# Reshaping a Nanobody Surface Against Ferrous Iron Transport Protein A

The surface covered by the nanobody in this example is mostly greasy, with charges at its edges. One side is a helix presenting Ile25, Arg28, Leu29 and Leu32. Beside it run strands carrying Lys43, Asn44, Lys45 and Leu46, then Met53 and Glu55, then Cys60 through Arg64. Ile9 and Pro47 add loop contacts. The target is ferrous iron transport protein A from Bacillaceae, a small protein associated with bacterial iron uptake.

Target sequence: MLYLHELKIGESAQILDLKETHALIQARLHHLGISEACKVCMKNKLPFGGPCMIECGGQCISMRQNDLKAIRVSKI

Starting nanobody sequence: QVQLVESGGGVVQPGRSLRLSCAASGSVGEIAMEGWYRQAPGKQRELVASILSGGIFTNYADSVKGRFTISRDNSKNTMYLQMNSLKPEDTAVYYCYAILPAEELPGLTIFRKYWGQGTQVTVSS

A model of the two together, with the target as the first chain:
């Protein structure tokens, strides 16, 4: 079982489930077109549990690592 | 609105050096990530080098490690790519890019990516 925070920089994965994220974040992600089945790429990971930058569908976002732990993915 | 302008490209012999510049202008805030891609004719665009977290982390493609150095001058809002020991394989159009915050929400930052128009580097024997 793989979660989004576990991707290494440069790796891509498909989102399987994001229902465990906070409702506000979940709604905003959906508004941006980021949902289950989207392909994401890990662009940056700050050390010491800091925020990670991901890219999906041409959108770049950063989220706290704890929020990414709630997003299940399948490595491509 | 941000504009990126590359300069410093040209034609050089193998073994020589070039320094590319990427000047950012407009409503430039804190840059989260910036760097260089290159694209040779008939090939896909590839990452060359990047700077993250205000210059703390740098990353290089294996093909340029030890030869290229990326740096930034914050006072001029300009990023540089020093290209030493150039090889014919380095021939490409070099594009700078920058990723800046566009929207900040609790627990989520949305970014926008900006690209320059490219500068040609040709290394010929």
């Amino acid at each position: 079982m793989l979660y989004l925070h576990e991707l290494k920089i440069g790796e891509s994965a498909q989102i399987l489930d994001l229902k465990e994220t906070h409702a506000l974040i979940q709604a905003r992600l959906h508004h941006l077109g980021i949902s289950e089945a989207c392909k994401v790429c890990m662009k940056n990971k700050l050390p010491f549990g800091g925020p990670c930058m991901i890219e999906c569908g041409g959108q770049c976002i950063s989220m706290r690592q704890n929020d990414l732990k709630a997003i299940r993915v399948s490595k491509i | 609105q941000v504009q990126l302008v590359e300069s410093g490209g040209g034609v050089v012999q193998p073994g020589r050096s070039l320094r590319l510049s990427c000047a950012a202008s407009g409503s430039v805030g804190e840059i989260a990530m910036e760097g260089w891609y290159r694209q040779a004719p008939g090939k896909q665009r590839e990452l060359v080098a990047s700077i993250l977290s205000g210059g703390i982390f740098t990353n290089y493609a294996d093909s340029v490690k030890g030869r290229f150095t990326i740096s930034r001058d914050n006072s001029k809002n300009t990023m540089y790519l020093q290209m030493n020991s150039l090889k014919p394989e380095d021939t490409a159009v070099y594009y700078c890019y920058a990723i800046l915050p566009a929207e900040e929400l609790p627990g989520l930052t949305i970014f926008r990516k900006y690209w320059g128009q490219g500068t040609q580097v040709t290394v010929s024997s």

Residues are numbered sequentially along each chain shown, not by an antibody scheme. The structures and the binding changes described here are a computational model's predictions; none of them was measured.

In the starting model, CDR3 did most of the work. The nanobody's Phe111 lay against Met53, Cys60, Ile61 and Ser62 of the target, and its backbone hydrogen-bonded to that of Cys60. Leu108 and Ile110 reached the helix, Glu103 formed a salt bridge with Arg28, and Lys113 formed one with Glu55. From CDR2, Leu52 touched Asn44 and Phe57 touched Pro47. Each design below was compared with the best sequence so far, called the parent sequence.

## Leu52Thr with Phe111Ile

This design, with one mutation in CDR2 and one in CDR3, was predicted to bind worse than the parent sequence, which stayed unchanged. Leu52 had rested on the target's Asn44, and Phe111 had covered the strand from Cys60 to Ser62 as well as Met53. The model could not place either replacement reliably. Both mutations removed bulk, which may have cost contact area, but the pair does not show which one mattered.

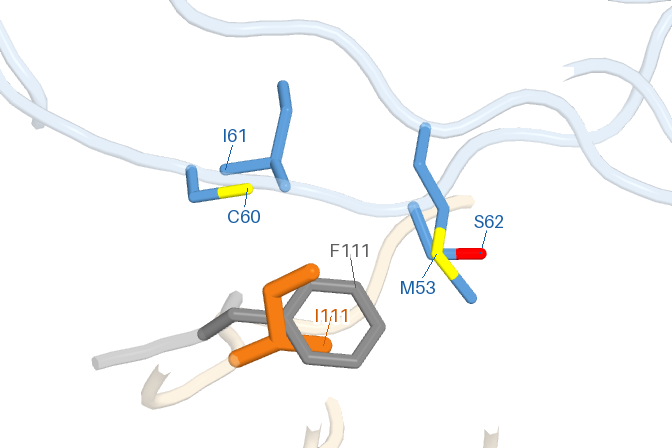
Phe111Ile near target residues Met53, Cys60, Ile61 and Ser62, with the old side chain in gray, the new one in orange and the target's residues in blue. Only one of the repeated predictions is pictured each time, with dashes for its possible hydrogen bonds; some don't hold up in repeat predictions, and the text doesn't count them.

## Leu52Glu with Glu103Tyr

Together, these mutations were expected to hurt binding, and the parent sequence was kept. Leu52 again gave up its contact with Asn44, this time for a negatively charged side chain. In CDR3, Glu103 had paired with the target's Arg28, and tyrosine carries no negative charge to replace it. Neither new residue had a dependable position in the model. Loss of the salt bridge is a plausible contributor, though the two effects cannot be separated.

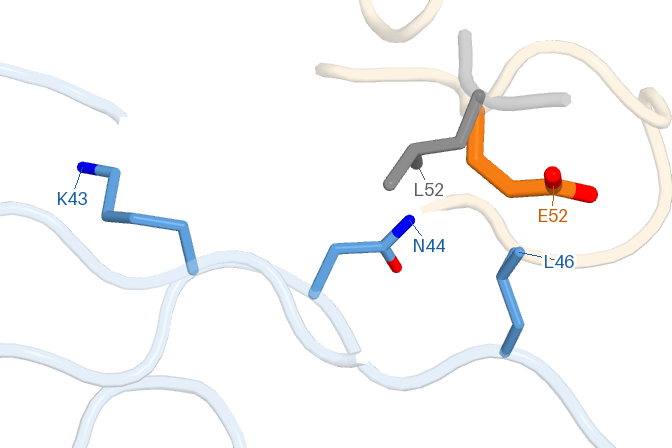
Leu52Glu near target residues Lys43, Asn44 and Leu46.

## Phe111Ile

Made alone, this CDR3 mutation was predicted to diminish binding, so Phe111 remained in the parent sequence. The result shows that the change was unfavorable in the model without any help from position 52. Phenylalanine had touched Met53, Cys60, Ile61 and Ser62 on the target; isoleucine had no clearly resolved placement there. Isoleucine is greasy too, so the likelier loss is the size or flat aromatic character of the ring.

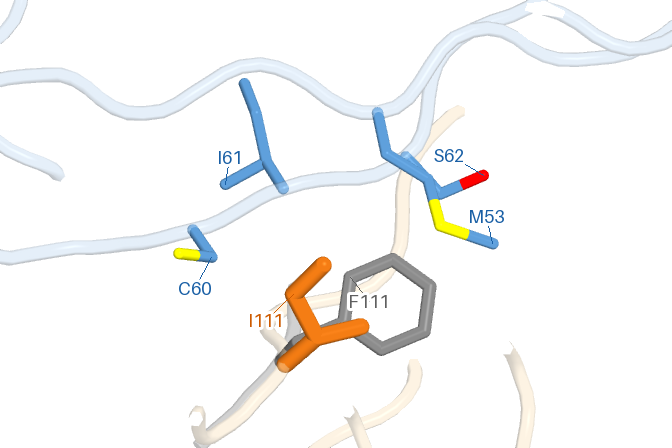
Phe111Ile, made alone, near target residues Met53, Cys60, Ile61 and Ser62.

## Met33Asp with Leu105Gln

This pair, in CDR1 and CDR3, was predicted to bind worse, and the parent sequence carried on unaltered. Met33 had only grazed Lys43 and Met53 of the target, while Leu105 had rested against Arg28. Neither aspartate nor glutamine settled into a trustworthy position. Both mutations exchanged a greasy side chain for a polar one, which may have weakened the packing, but the result belongs to the pair.

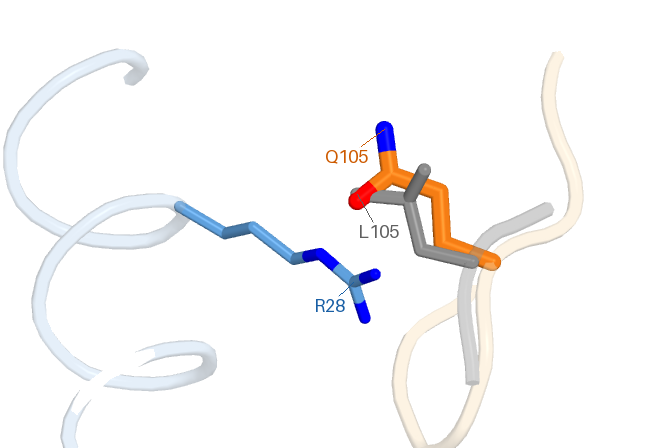
Leu105Gln near target residue Arg28.

## Phe111His

This single mutation was predicted to bind better, and histidine at 111 was carried forward into the parent sequence. His111 kept the contacts with the target's Met53, Cys60 and Ser62, along with the backbone hydrogen bond to Cys60. It no longer leaned on Ile61, but it gained a hydrogen bond to Ser62. Nearby, the nanobody's Pro106 came to rest on Arg28. Histidine is both aromatic and polar, so it probably kept much of the ring's packing while adding a polar interaction that phenylalanine could not make.

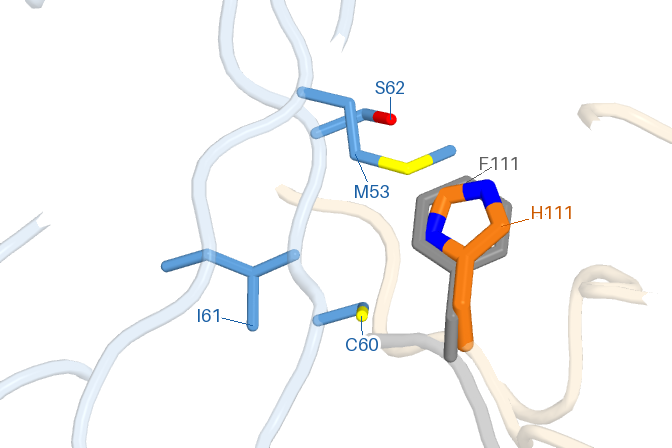
Phe111His near target residues Met53, Cys60, Ile61 and Ser62.

## Phe57Trp with Ile99Phe

Enlarging these two side chains, in CDR2 and CDR3, was expected to hurt, and neither mutation was kept. The direct contacts looked sound: Trp57 touched Leu46 and Phe48 as well as Pro47, and Phe99 still met Met53 and Cys60. Met33 also gained contact with Met53. Elsewhere, however, the backbone of Pro106 lost its hydrogen bond to Arg28, and Leu108 lost touch with Ile61. The added bulk may have disturbed the neighboring fit, though the contacts do not say which mutation was responsible.

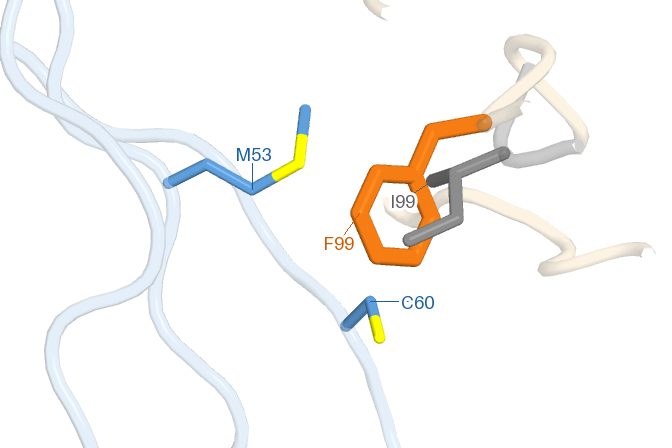
Ile99Phe near target residues Met53 and Cys60.

## Ser53Ala

Trimming this CDR2 side chain was predicted to leave binding about the same, and the parent sequence retained serine. Ser53 had made only marginal contact with the target's Leu46, and Ala53 made no lasting contact at all. With so little interaction to lose, a near-neutral prediction is reasonable.

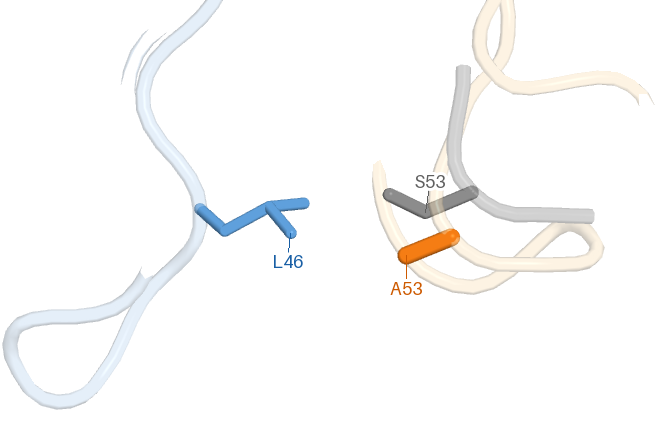
Ser53Ala near target residue Leu46.

## Ser53Arg

The opposite change, to a long, positively charged side chain, was also predicted to make little difference, and serine stayed. Arg53 touched Leu46 as lightly as serine had. Its extra length and charge found no new partner on the target, which probably explains the small effect.

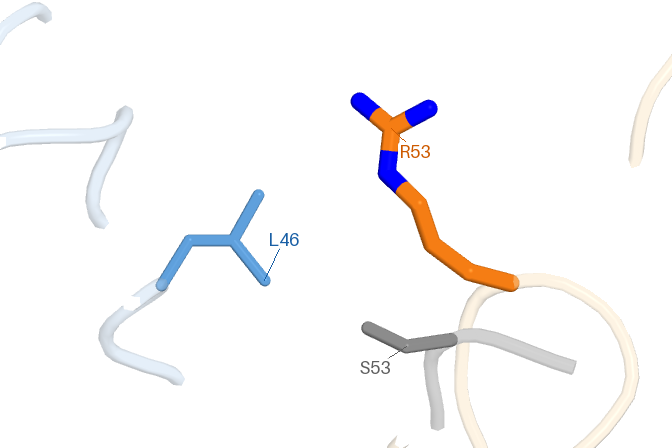
Ser53Arg near target residue Leu46.

## Gly107Thr

This CDR3 mutation was predicted to bind about as well as the parent sequence, which was left as it was. Gly107 had lightly touched several target residues, among them Ile25 and Arg28's neighbor in space, Asp67. Thr107 packed against Leu24 and Ile25 and hydrogen-bonded to Arg28, while Leu108 gained contact with Leu32. At the same time, the backbone of Pro106 lost its hydrogen bond to Arg28. Gains and losses may roughly have cancelled.

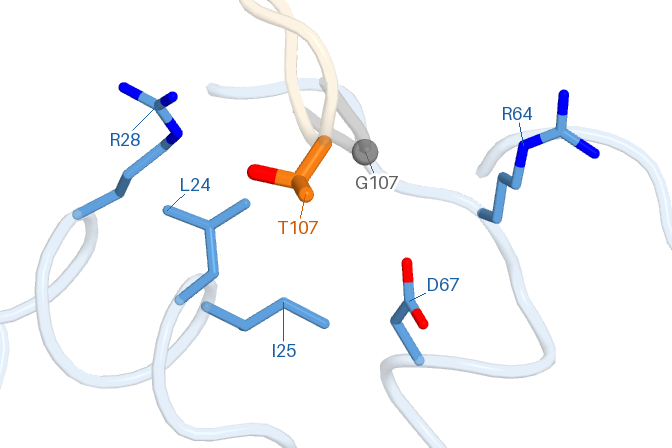
Gly107Thr near target residues Leu24, Ile25, Arg28, Arg64 and Asp67.

## Phe57Tyr with Leu108Val

This pair was expected neither to help nor to hurt noticeably, and the parent sequence was retained. Tyr57 kept its place against the target's Pro47. Val108 still touched Ile61 but no longer reached Arg28 or Met63, as might be expected of a shorter side chain. The combined prediction suggests that both changes were tolerable together, although one could have masked the other.

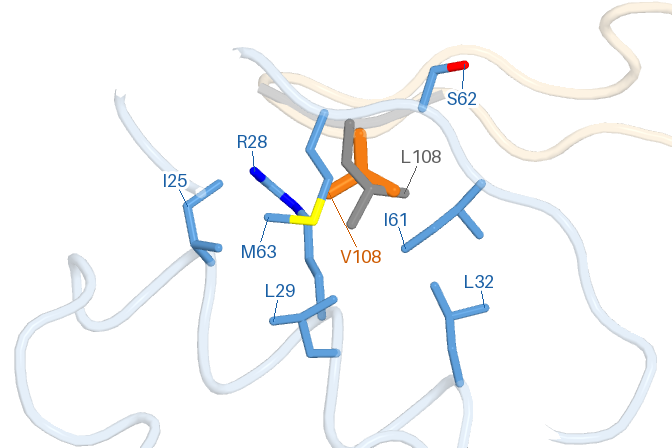
Leu108Val near target residues Ile25, Arg28, Leu29, Leu32, Ile61, Ser62 and Met63.

## Leu108Gly

Removing this side chain was predicted to bind far worse, so leucine was kept. Leu108 had packed against Arg28, Ile61 and Met63, between the target's helix and strand. Glycine has no side chain to fill that space, and the model gave it no reliable position. Lost greasy contact is the simplest explanation, perhaps made worse by glycine's added flexibility.

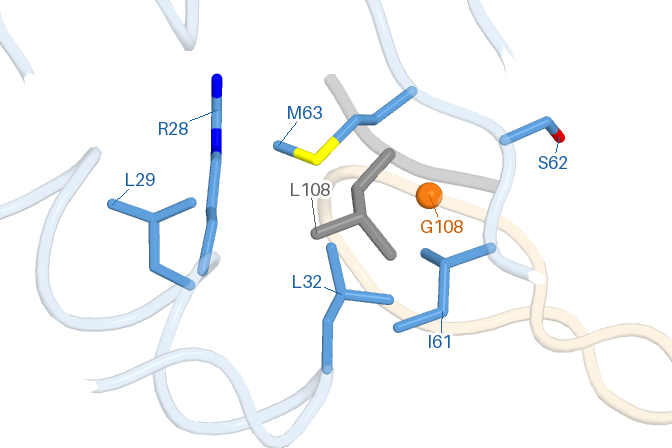
Leu108Gly near target residues Arg28, Leu29, Leu32, Ile61, Ser62 and Met63.

## Lys113Met

This single CDR3 mutation was predicted to diminish binding greatly, and lysine remained in the parent sequence. Lys113 had formed a salt bridge with the target's Glu55. Methionine is similar in length but uncharged, so it could not replace that attraction, and its modeled position was uncertain. The missing positive charge is the likeliest cause.

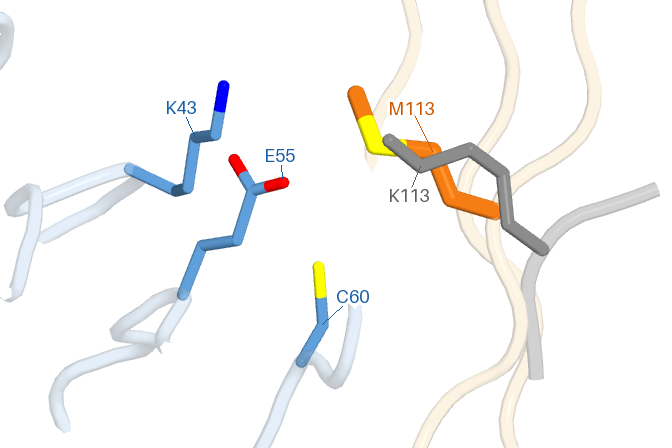
Lys113Met near target residues Lys43, Glu55 and Cys60.

## Leu52Trp with Leu108Ile

This pair was predicted to bind far better, and both mutations entered the parent sequence. In CDR2, Trp52 kept Asn44 and added Ile9. In CDR3, Ile108 gave up Met63 but touched Leu29 and Leu32 while holding on to Arg28 and Ile61. Met33 now packed against Asn44 and Met53, and Asn59 against Ile9. Broader greasy contact probably contributed, but the two mutations were not tested apart, so the gain cannot be divided between them.

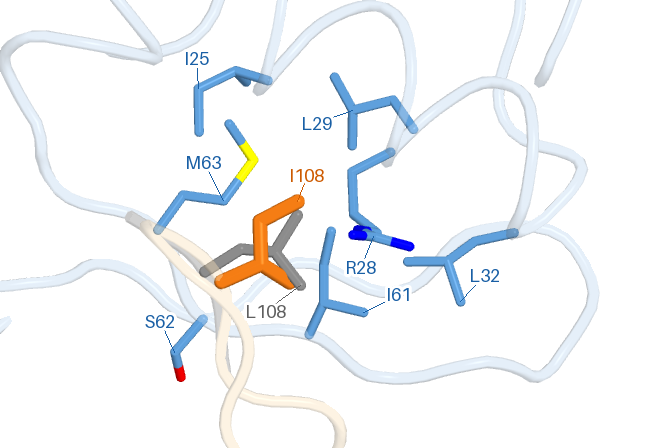
Leu108Ile near target residues Ile25, Arg28, Leu29, Leu32, Ile61, Ser62 and Met63.

## Ile99Tyr with Pro101Ile

These CDR3 mutations were together predicted to bind far worse, and the parent sequence was not changed. Tyr99 still lay against the target's Met53 and Cys60, and position 101 had no steady contact before or after. Trp52 moved from Ile9 to Leu46, which Phe57 also reached. These modest shifts do not account for so large a predicted loss. Replacing proline may have altered the loop's shape, but that remains a guess.

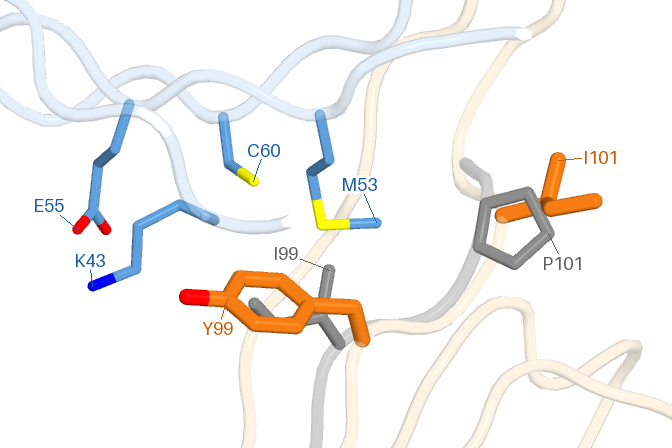
Ile99Tyr and Pro101Ile near target residues Lys43, Met53, Glu55 and Cys60.

## Met33Leu with Phe57Tyr

Binding was predicted to stay about the same with this pair, and neither mutation was carried forward. Leu33 kept contact with the target's Lys43 and Met53 but lost Asn44, while the backbone of Ala32 gained a hydrogen bond to Asn44. Tyr57 remained against Pro47. Both replacements resembled the originals in size and character, which fits the small change.

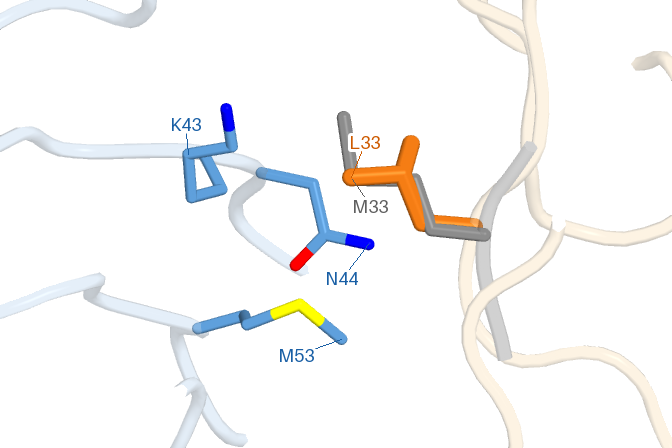
Met33Leu, made with Phe57Tyr, near target residues Lys43, Asn44 and Met53.

## Met33Leu

On its own, this CDR1 mutation was likewise predicted to be nearly neutral, and methionine stayed. The contacts shifted as they had in the pair: Leu33 held Lys43 and Met53, and Ala32's backbone hydrogen-bonded to Asn44. One greasy side chain appears to have substituted adequately for another.

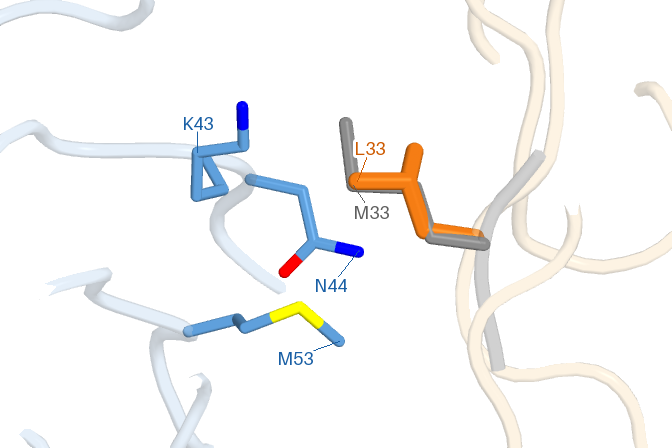
Met33Leu, made alone, near target residues Lys43, Asn44 and Met53.

## The Final Sequence

The best design combined Phe111His, Leu52Trp and Leu108Ile, and was predicted to bind far better than the starting nanobody.

Final nanobody sequence: QVQLVESGGGVVQPGRSLRLSCAASGSVGEIAMEGWYRQAPGKQRELVASIWSGGIFTNYADSVKGRFTISRDNSKNTMYLQMNSLKPEDTAVYYCYAILPAEELPGITIHRKYWGQGTQVTVSS

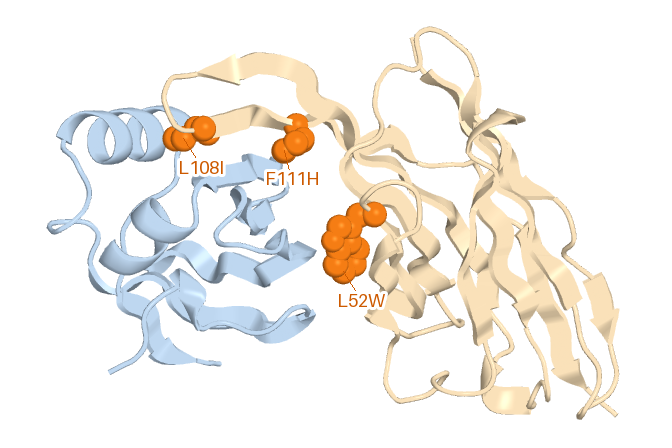
The whole final complex, with the target in pale blue, the nanobody in pale orange and the side chains that differ from the start as orange spheres.

## What This Target Wants from a Binder

The predictions favor an aromatic side chain at nanobody position 111, beside Met53, Cys60 and Ser62. Histidine, which can also hydrogen-bond to Ser62, was preferred to phenylalanine, and isoleucine was disfavored even alone. At 108, facing Arg28, the helix leucines and Ile61, they favor a branched greasy side chain. Leucine served, valine was tolerated in a pair, isoleucine belonged to the best pair, and glycine should be avoided. At 113, they favor a positive charge opposite Glu55, and uncharged methionine was strongly disfavored.

Other lessons are less certain because mutations came together. Tryptophan at 52, near Ile9 and Asn44, was part of the best pair, while threonine and glutamate there appeared only in pairs predicted to be worse. At 33, methionine and leucine were nearly interchangeable, whereas aspartate occurred in an unfavorable pair. Position 57, against Pro47, accepted phenylalanine or tyrosine; tryptophan there came with Ile99Phe in a losing design. Isoleucine at 99 is the cautious choice, since both aromatic replacements appeared in unfavorable pairs despite keeping their contacts. Keeping Glu103 near Arg28 is also prudent, though its loss was never tested alone.

Position 53 seems free to vary, and threonine was tolerated at 107. Overall, the predictions favor filling the greasy groove between helix and strands, matching the charge at Glu55, and not assuming that a larger side chain, or an added contact, will improve binding.